# Reshaping a minibinder for an extensin family protein

The target is an extensin family protein from the Stappiaceae, and the sequence used here may be a single domain of it. The site spans several loops and short stretches of strand, including the C-terminal end of the chain.

Target sequence: MTEQICNLPSVTFVQRVPIETDNGCGFENVVAVTKVGLKSGDEISFPGPVMITCEFARVVADWIRQDVLPAARNELGMDVTGLLTGPGYQCRRRDNLPDGKLSEHALGKAVDVSGFRLANGDVISVMKDWPEPETAPGKFLRAVHAAACKRFTTVLGPDADPNHEAHFHLDTGCHGKDCTYLICQ

Starting binder, 63 residues: SEKEIVRVPLDGEPDPEDAGIVLIYLRQQGFKVKSVKDIKDHKKMKEALKKLAKEQEMIIILY

The two are predicted to dock like this:
């Protein structure tokens, strides 16, 4: 199969060859995303390349542009300039079992978000600010989390379980019959 | 047509990506816990998880 071109308007990315491994990790339509461009001409940056599918990158970009930025203006009175994320792709099986179910990170369909950089240089931290729901940073985190639940099939934040105290896990994996079991916590 | 397999340890932490699958349902059934390991009424929990498994065509393994 010849290379399929990823079409992500105003997203800064490098398209990579498919990831293939002997243990089932990997995916096609690989993009290494570094920035999401805005209508203003400004950009939202990641700490390093986020390795995900083209399709997942589009969902992430939509969430940033349509939900994160309006929530920042509404709750904080300023723009977001960066997200603090993990790398996207991680070749991992669940419970670290050699025959366990693949993580959605292993399929390029997940990203972890630990914080948001603001225009004034301040950082909103999921770990520090989620527990403070009455503050502007806390309200912002709750708003972007709730919005993510309308775009991703799985959203796991600090209220989900002890493993997510410091970040949001976002993925588009399939749960339940016909992929209709949505997880928003 | 393959059923989703969800593995849940009774005395440990589930994998981060699996914990939410069962905890959201258990909370809807009235369990007020942060983690599965905090649930003492295992019979009631198993009855709830059997219902989840049937409704969503999942296989839930408690170990």

All structures and binding outcomes here are computed, and none is measured. Each trial mutates the template, meaning the best design so far. Residues numbered above 63 always belong to the target; lower numbers are the binder's unless stated otherwise.

## 1. D15R/I24Y/Q56L

The binder's loop residue Asp15 forms a salt bridge with the target's Arg92 and lies against Arg94. Ile24, in the first helix, touches Tyr181 and Gln185, while Gln56, in the third, contacts Gly176, Lys177 and Tyr181. Would D15R/I24Y/Q56L be a predicted gain or loss for binding?

A large loss, with no reliable binding mode. Placing arginine beside the target's arginines may cause repulsion, though any of the mutations could be responsible.

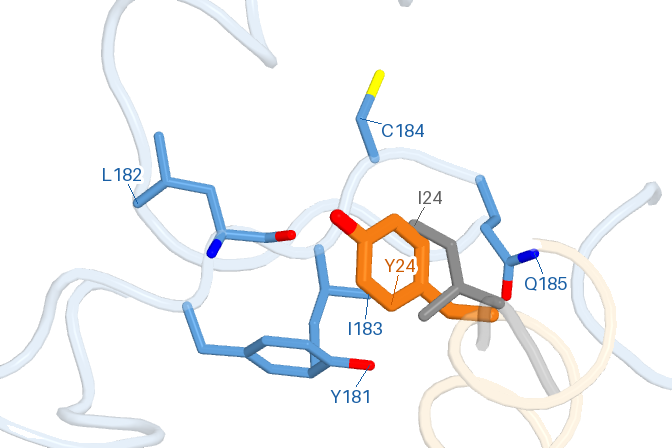
I24Y laid onto the earlier pose near target Tyr181 and Gln185, with the old side chain gray, the new one orange and target residues blue. Each close-up shows one of several predicted models, with close polar atoms joined by dashes; the text follows the consensus of the predictions, so the two can differ.

## 2. G20A

Gly20, in the first helix, only grazes the target's Leu156, Ile183 and Gln185. Is the G20A variant predicted to be a poorer binder than the template?

No, a much better one, and it becomes the template. Ala20 rests against Ile183 and Gln185, and Asp15 trades its salt bridge with Arg92 for one with Arg94. The added methyl probably fills a small gap, and alanine also stabilizes helices better than glycine.

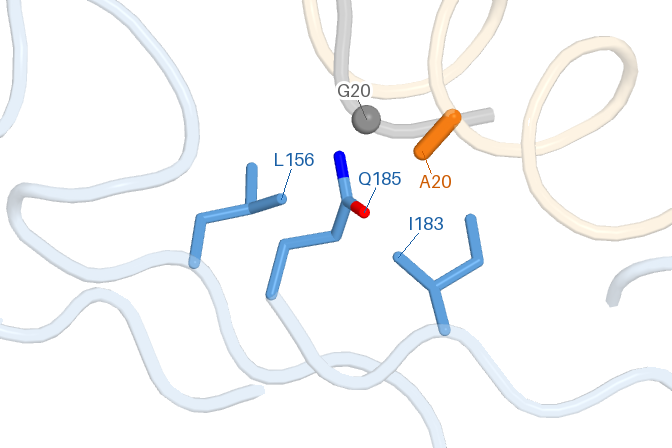
G20A with target Leu156, Ile183 and Gln185.

## 3. D15E/D18Y/R27Q

Asp15 pairs with the target's Arg94, and Asp18, in the first helix, with both Arg94 and Lys101. Arg27 brushes Gln185. Going by the prediction, would I regret ordering D15E/D18Y/R27Q?

Probably; modelled binding gets far worse. The binder sits differently, with Glu15 and Gln27 holding no stable contact and Tyr18 skimming the target's Pro47 and Gly48. Disturbing both aspartates may remove an electrostatic anchor.

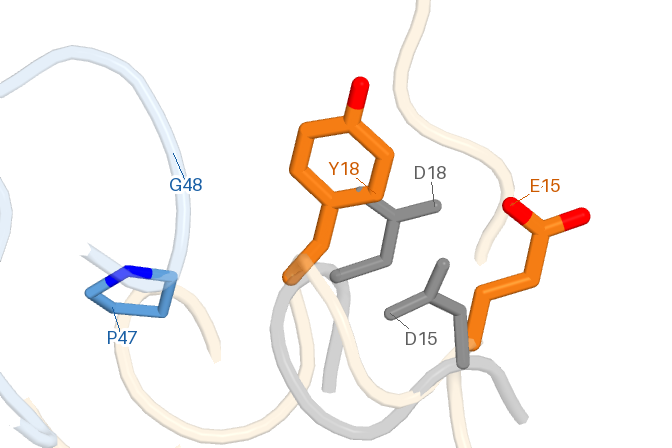
D18Y and D15E near target Pro47 and Gly48, with the old binder laid onto the new pose.

## 4. P16R/E17W/D18Y

Early in the first helix, Pro16 leans on the target's Asp161. Glu17 pairs with Arg94, hydrogen-bonds to His175 and touches Thr154, Leu156 and Ile183. Asp18 bridges Arg94 and Lys101. Does P16R/E17W/D18Y compromise predicted binding?

Yes, severely, and the binder cannot be placed with confidence. Crowding and the loss of negative charge near Arg94 are both plausible causes.

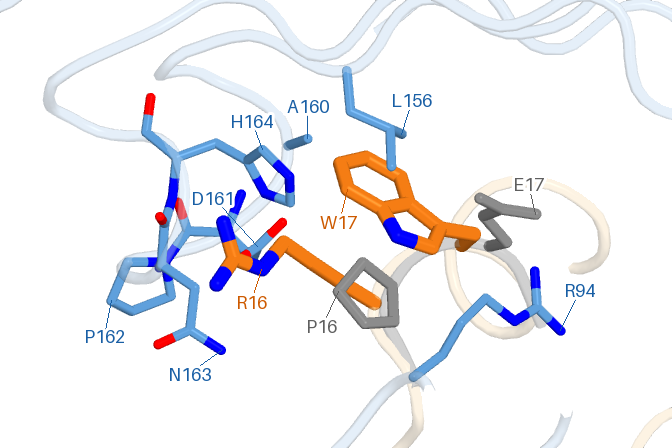
E17W and P16R laid onto the earlier pose near target Arg94, Leu156 and Asp161.

## 5. E4T/R7K/P16K

Glu4, in a binder loop, hydrogen-bonds to the target's His175 and the backbone of Gly176. Arg7, in the first strand, hardly reaches Asp99, and Pro16 lies on Asp161. Is E4T/R7K/P16K expected to increase affinity?

No; a large decrease is expected, with no dependable pose. Losing proline's rigidity at the start of the helix could contribute, but this trial cannot separate the mutations.

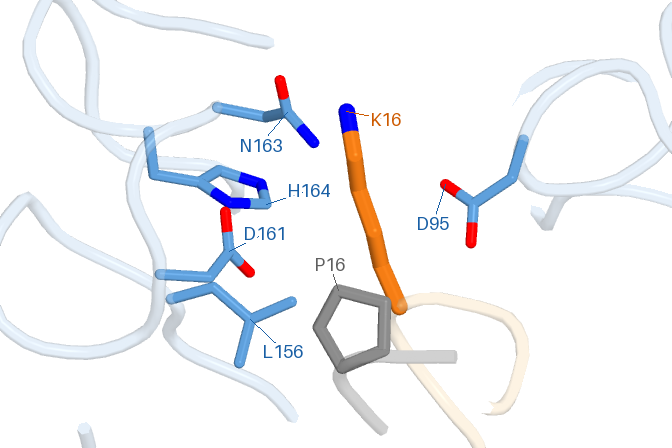
P16K with target Asp95, Asp161 and His164.

## 6. E17V/I24Q/K44E

Glu17 pairs with the target's Arg94 but also sits near the like-charged Asp171. Ile24 touches Ile183, and Lys44, in the third helix, has no lasting target contact. Would E17V/I24Q/K44E be a gain or a loss in the model?

A gain, so all three mutations are carried forward. Val17 lies against Arg94, Gln24 hydrogen-bonds to Gln185 and the backbone of Leu182 and Cys184, and Glu44 stays clear of the target. Relief of repulsion from Asp171 and the new hydrogen bonds may both help, though neither is tested alone.

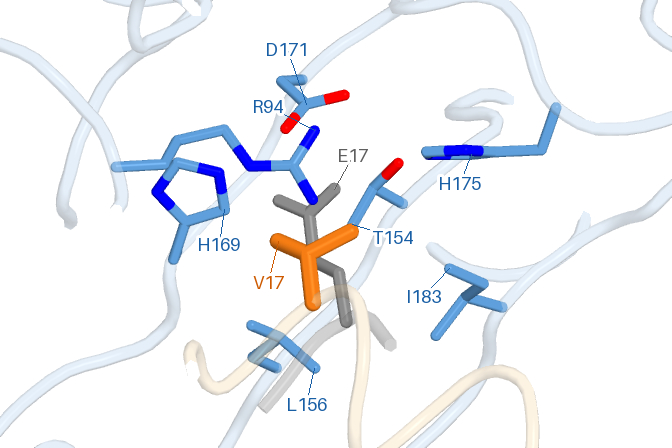
E17V with target Arg94, Leu156 and Asp171.

## 7. E4D/E57Q/Y63F

Glu4 contacts the target's His175 and Gly176, and the loop residue Glu57 forms a salt bridge with Lys177. Tyr63, in the second strand, makes no consistent contact. Is E4D/E57Q/Y63F modelled as a poorer binder than the template?

Yes, a poorer one. The shorter Asp4 keeps Gly176 but loses His175, Gln57 touches Lys177 without a charge pair, and Phe63 stays off the interface. Which change matters is unclear.

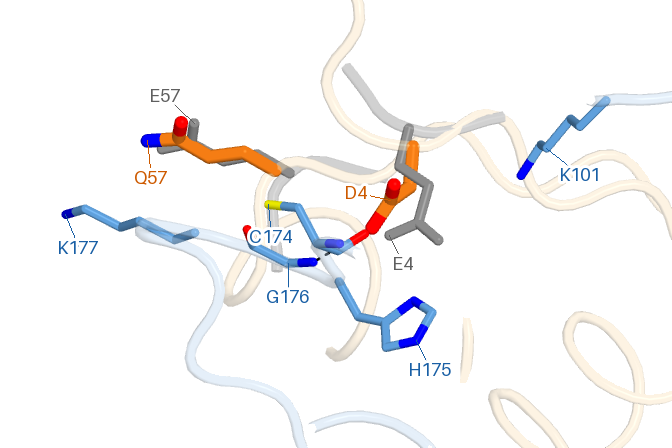
E4D and E57Q with target His175, Gly176 and Lys177.

## 8. S1Q/H42N/Q56F

Ser1 and His42 sit in binder loops without stable target contacts. Gln56 touches the target's Gly176 and Tyr181 and hydrogen-bonds to the backbone of Lys177. On predicted binding, is S1Q/H42N/Q56F an order I'd regret?

No, modelled binding improves, and this variant becomes the template. Phe56 keeps the backbone-to-backbone bond with Lys177 and lies against Tyr181, while Tyr25 gains a backbone hydrogen bond to Tyr181. Gln1 and Asn42 remain out of contact, so aromatic packing is a likely explanation, although it is not isolated here.

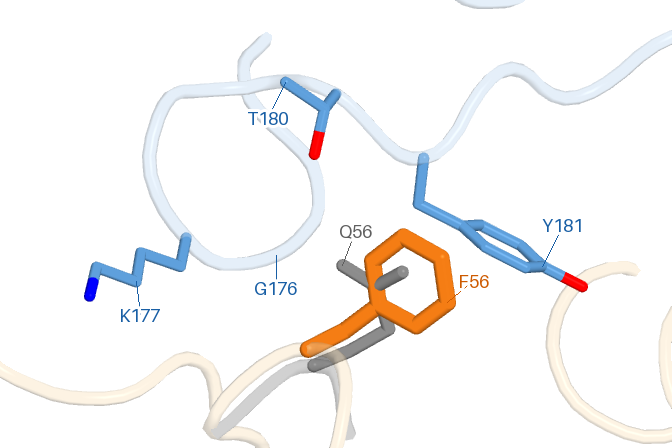
Q56F with target Gly176, Lys177 and Tyr181.

## 9. P16Y

Pro16 now nestles against the target's Asp161 and His164. Does P16Y compromise computed binding relative to the template?

Yes, it does. Tyr16 keeps His164 but loses Asp161. Proline's compact ring probably fits this spot better and helps fix the start of the helix.

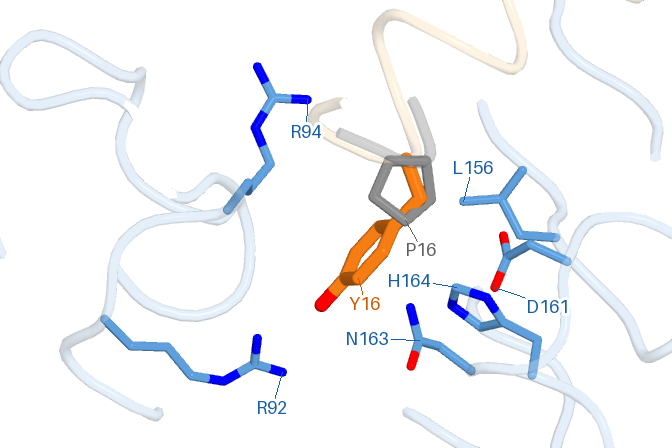
P16Y with target Asp161, Asn163 and His164.

## 10. F56I

Phe56 rests on the target's Tyr181 and shares a backbone hydrogen bond with Lys177. Is F56I expected to raise affinity?

No; a decrease is expected. Ile56 keeps both contacts and adds Gly176, while Glu4 loses His175. Hydrophobicity alone seems insufficient: a flat ring may suit Tyr181 better than a branched chain does.

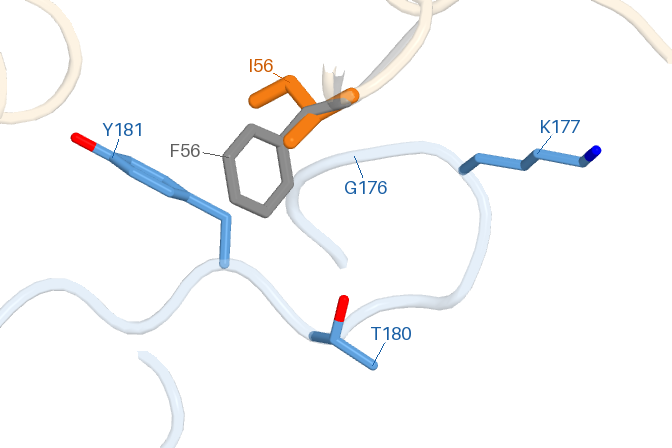
F56I with target Gly176, Lys177 and Tyr181.

## 11. Q24N

Gln24 hydrogen-bonds to the target's Gln185 and the backbone of Leu182 and Cys184. Would Q24N be a predicted gain or loss?

Neither one, and the template stays. Asn24 preserves those bonds and adds contacts with Tyr181 and Ile183, though Glu4 again loses His175. The amide group appears to matter more than the length of the side chain.

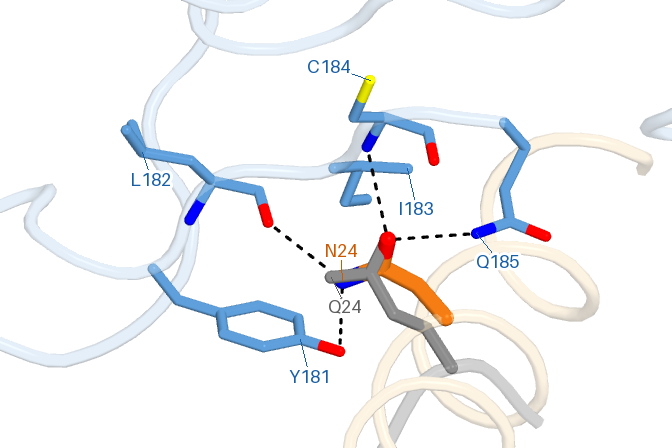
Q24N with target residues Tyr181 through Gln185.

## 12. I5W/Q24W/F56E

Ile5, in the first strand, makes a backbone hydrogen bond to the target's Lys101. Gln24 bonds to the target's C-terminal residues, and Phe56 lies on Tyr181. Is I5W/Q24W/F56E predicted to be a poorer binder?

Yes, far poorer. Trp5 touches Gly100 and Lys101 without the backbone bond. Trp24 covers the C-terminal stretch but hydrogen-bonds only to Leu182, and Glu56 puts a charge against Tyr181. Asp15 loses its salt bridge to Arg94, and Asp18 its bridge to Lys101. The added bulk may displace these polar interactions.

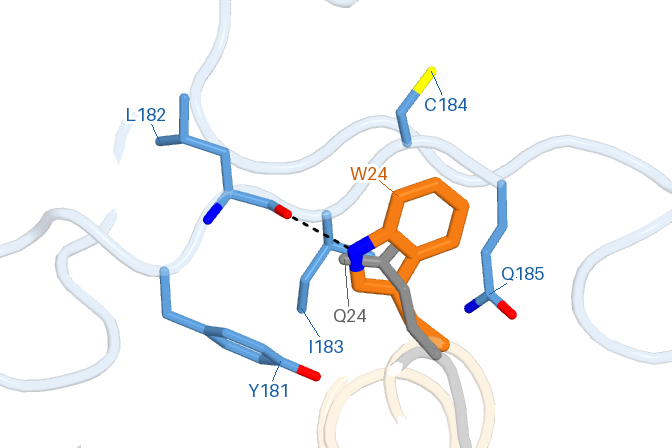
Q24W with target residues Tyr181 through Gln185.

## 13. V17W/R27H/F56I

Val17 touches the target's Arg94, Arg27 only grazes Gln185, and Phe56 sits against Tyr181. Judging by the model, would I regret ordering V17W/R27H/F56I?

Probably; predicted binding falls sharply. Trp17 extends to Thr154, Leu156 and His169 and hydrogen-bonds to Asp171, His27 has no lasting contact, and Ile56 still meets Tyr181. F56I is unfavorable alone, and the deeper drop here may reflect crowding by tryptophan or the loss of Arg27.

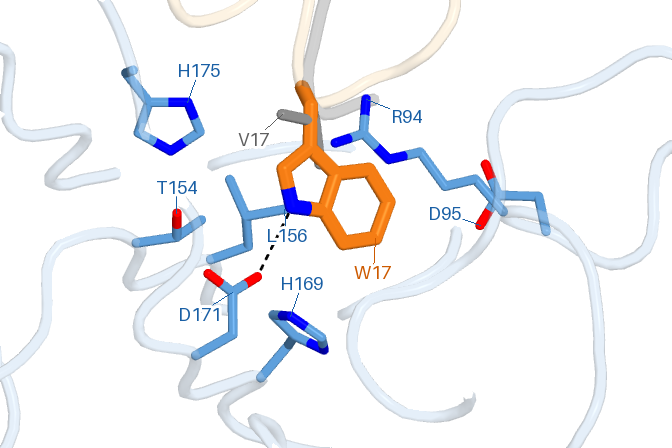
V17W with target Arg94, Leu156, His169 and Asp171.

## 14. E4S

Glu4 lies against the target's His175 and hydrogen-bonds to it and to the backbone of Gly176. Does E4S compromise predicted binding?

No, it roughly matches the template, which is retained. Ser4 keeps the Gly176 bond, and the binder's Met58 now touches His175. Glutamate's contact with that histidine appears dispensable.

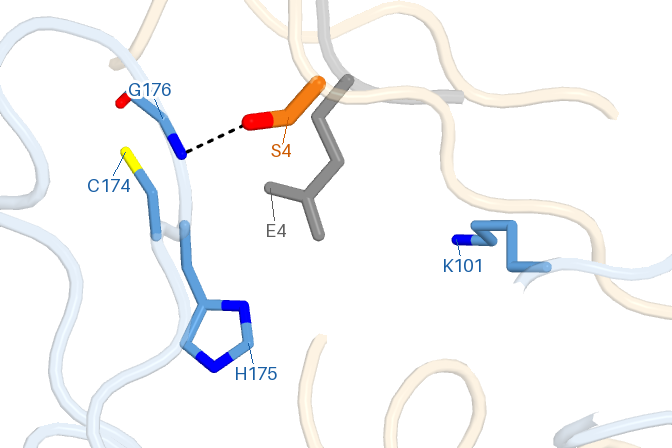
E4S with target His175 and Gly176.

## 15. E57Q

Glu57 lies along the target's Lys177 and forms a salt bridge with it. Is E57Q expected to increase affinity?

No; little change is expected, and Glu57 stays. Gln57 still touches Lys177, so the charge pair seems to add little. The loss in trial 7 may therefore come from E4D, Y63F or the combination, although the template there is different.

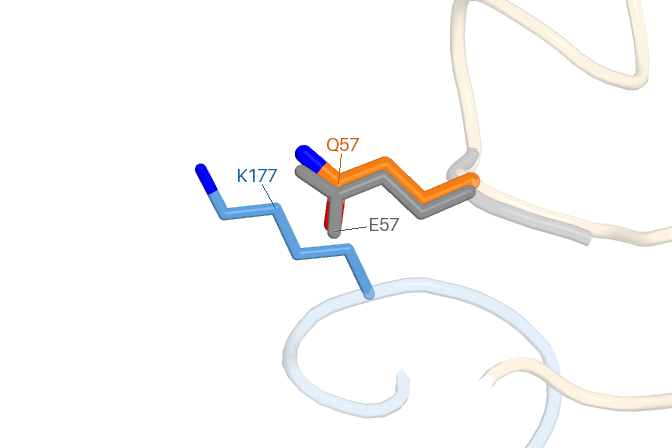
E57Q with target Lys177.

## 16. D15E/V17Y/D18M

Asp15, Val17 and Asp18 all contact the target's Arg94, the aspartates through salt bridges, and Asp18 also pairs with Lys101. Would D15E/V17Y/D18M be a computed gain or loss?

A large loss. Glu15 keeps its salt bridge, and Tyr17 reaches further to hydrogen-bond with His169 and Asp171. Met18, however, holds no stable contact, and Ile5 loses its bond to Lys101. Removing Asp18's charge and enlarging residue 17 are both reasonable suspects.

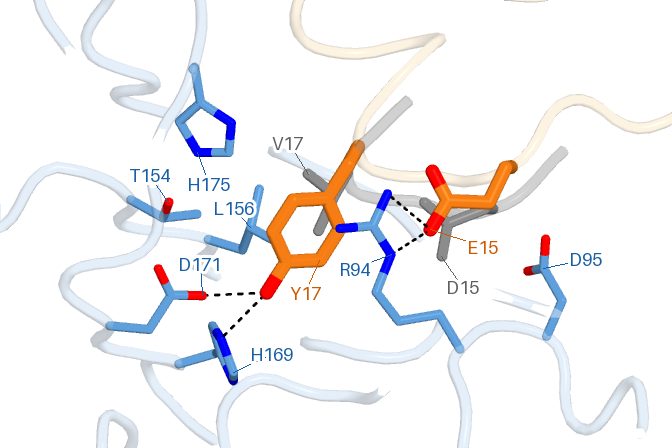
V17Y and D15E with target Arg94, Asp95, His169 and Asp171.

## 17. P16V

Pro16 sits against the target's Asp161 and His164. Is the P16V variant predicted to bind more poorly than the template?

Yes, more poorly. Val16 keeps both contacts, adds Leu156 and makes a backbone hydrogen bond to Asp95, so the contacts do not explain the result. As with P16Y, the cost may lie in losing proline's constrained backbone.

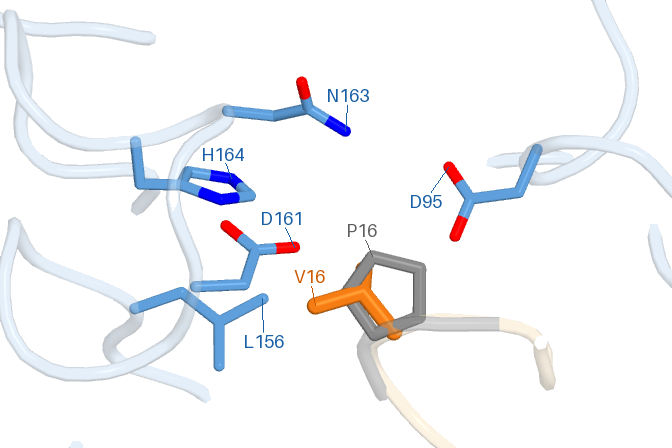
P16V with target Asp95, Leu156, Asp161 and His164.

## 18. V6Y/V17M/I21F

Val6, in the first strand, brushes the target's Lys101, and Val17 touches Arg94. Ile21, in the first helix, fits against His175, Tyr181 and Ile183, with a backbone hydrogen bond to Tyr181. Do the predictions suggest I'd regret ordering V6Y/V17M/I21F?

Probably; modelled binding gets far worse, and no trustworthy pose emerges. Every side chain grows, so crowding is plausible, but no single mutation can be blamed.

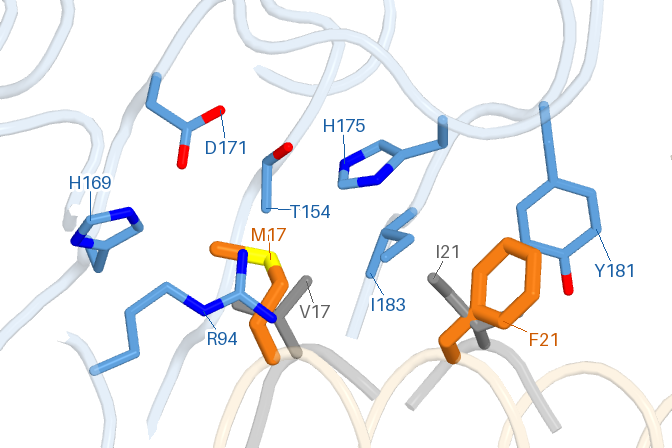
V17M and I21F with target Arg94, His175, Tyr181 and Ile183.

## What the target wants from a binder

The best design is the template from trial 8, carrying S1Q/E17V/G20A/I24Q/H42N/K44E/Q56F. It is predicted to bind far better than the start, with a confidently modelled interface.

Final binder: QEKEIVRVPLDGEPDPVDAAIVLQYLRQQGFKVKSVKDIKDNKEMKEALKKLAKEFEMIIILY

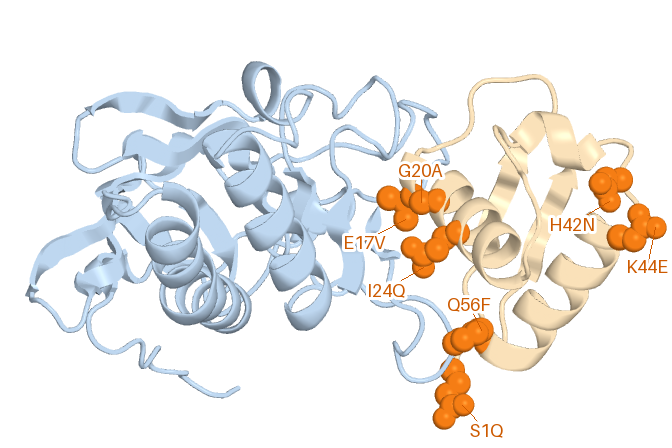
The final complex, with the target pale blue, the binder pale orange and side chains that differ from the start as orange spheres.

The predictions favor a first helix of mostly compact side chains. Alanine at binder position 20, near the target's Ile183, is the clearest single gain, and proline at 16 outperforms both tyrosine and valine. Evidence from combined mutations also favors valine at 17 and aspartates at 15 and 18, facing the target's positive Arg94 and Lys101. At 24, either glutamine or asparagine supplies an amide for the target's C-terminal strand.

The target's Tyr181 gathers the binder's Ile21, Tyr25, Leu52, Phe56 and Met58, and the predictions prefer phenylalanine to isoleucine at 56. Glu4 and Glu57 are more forgiving, accepting serine and glutamine respectively.

The predictions argue against replacing Pro16 and, less directly, against removing Asp18's charge or putting bulky residues at 17, 21 or 24. Touching more of this target does not by itself improve predicted binding.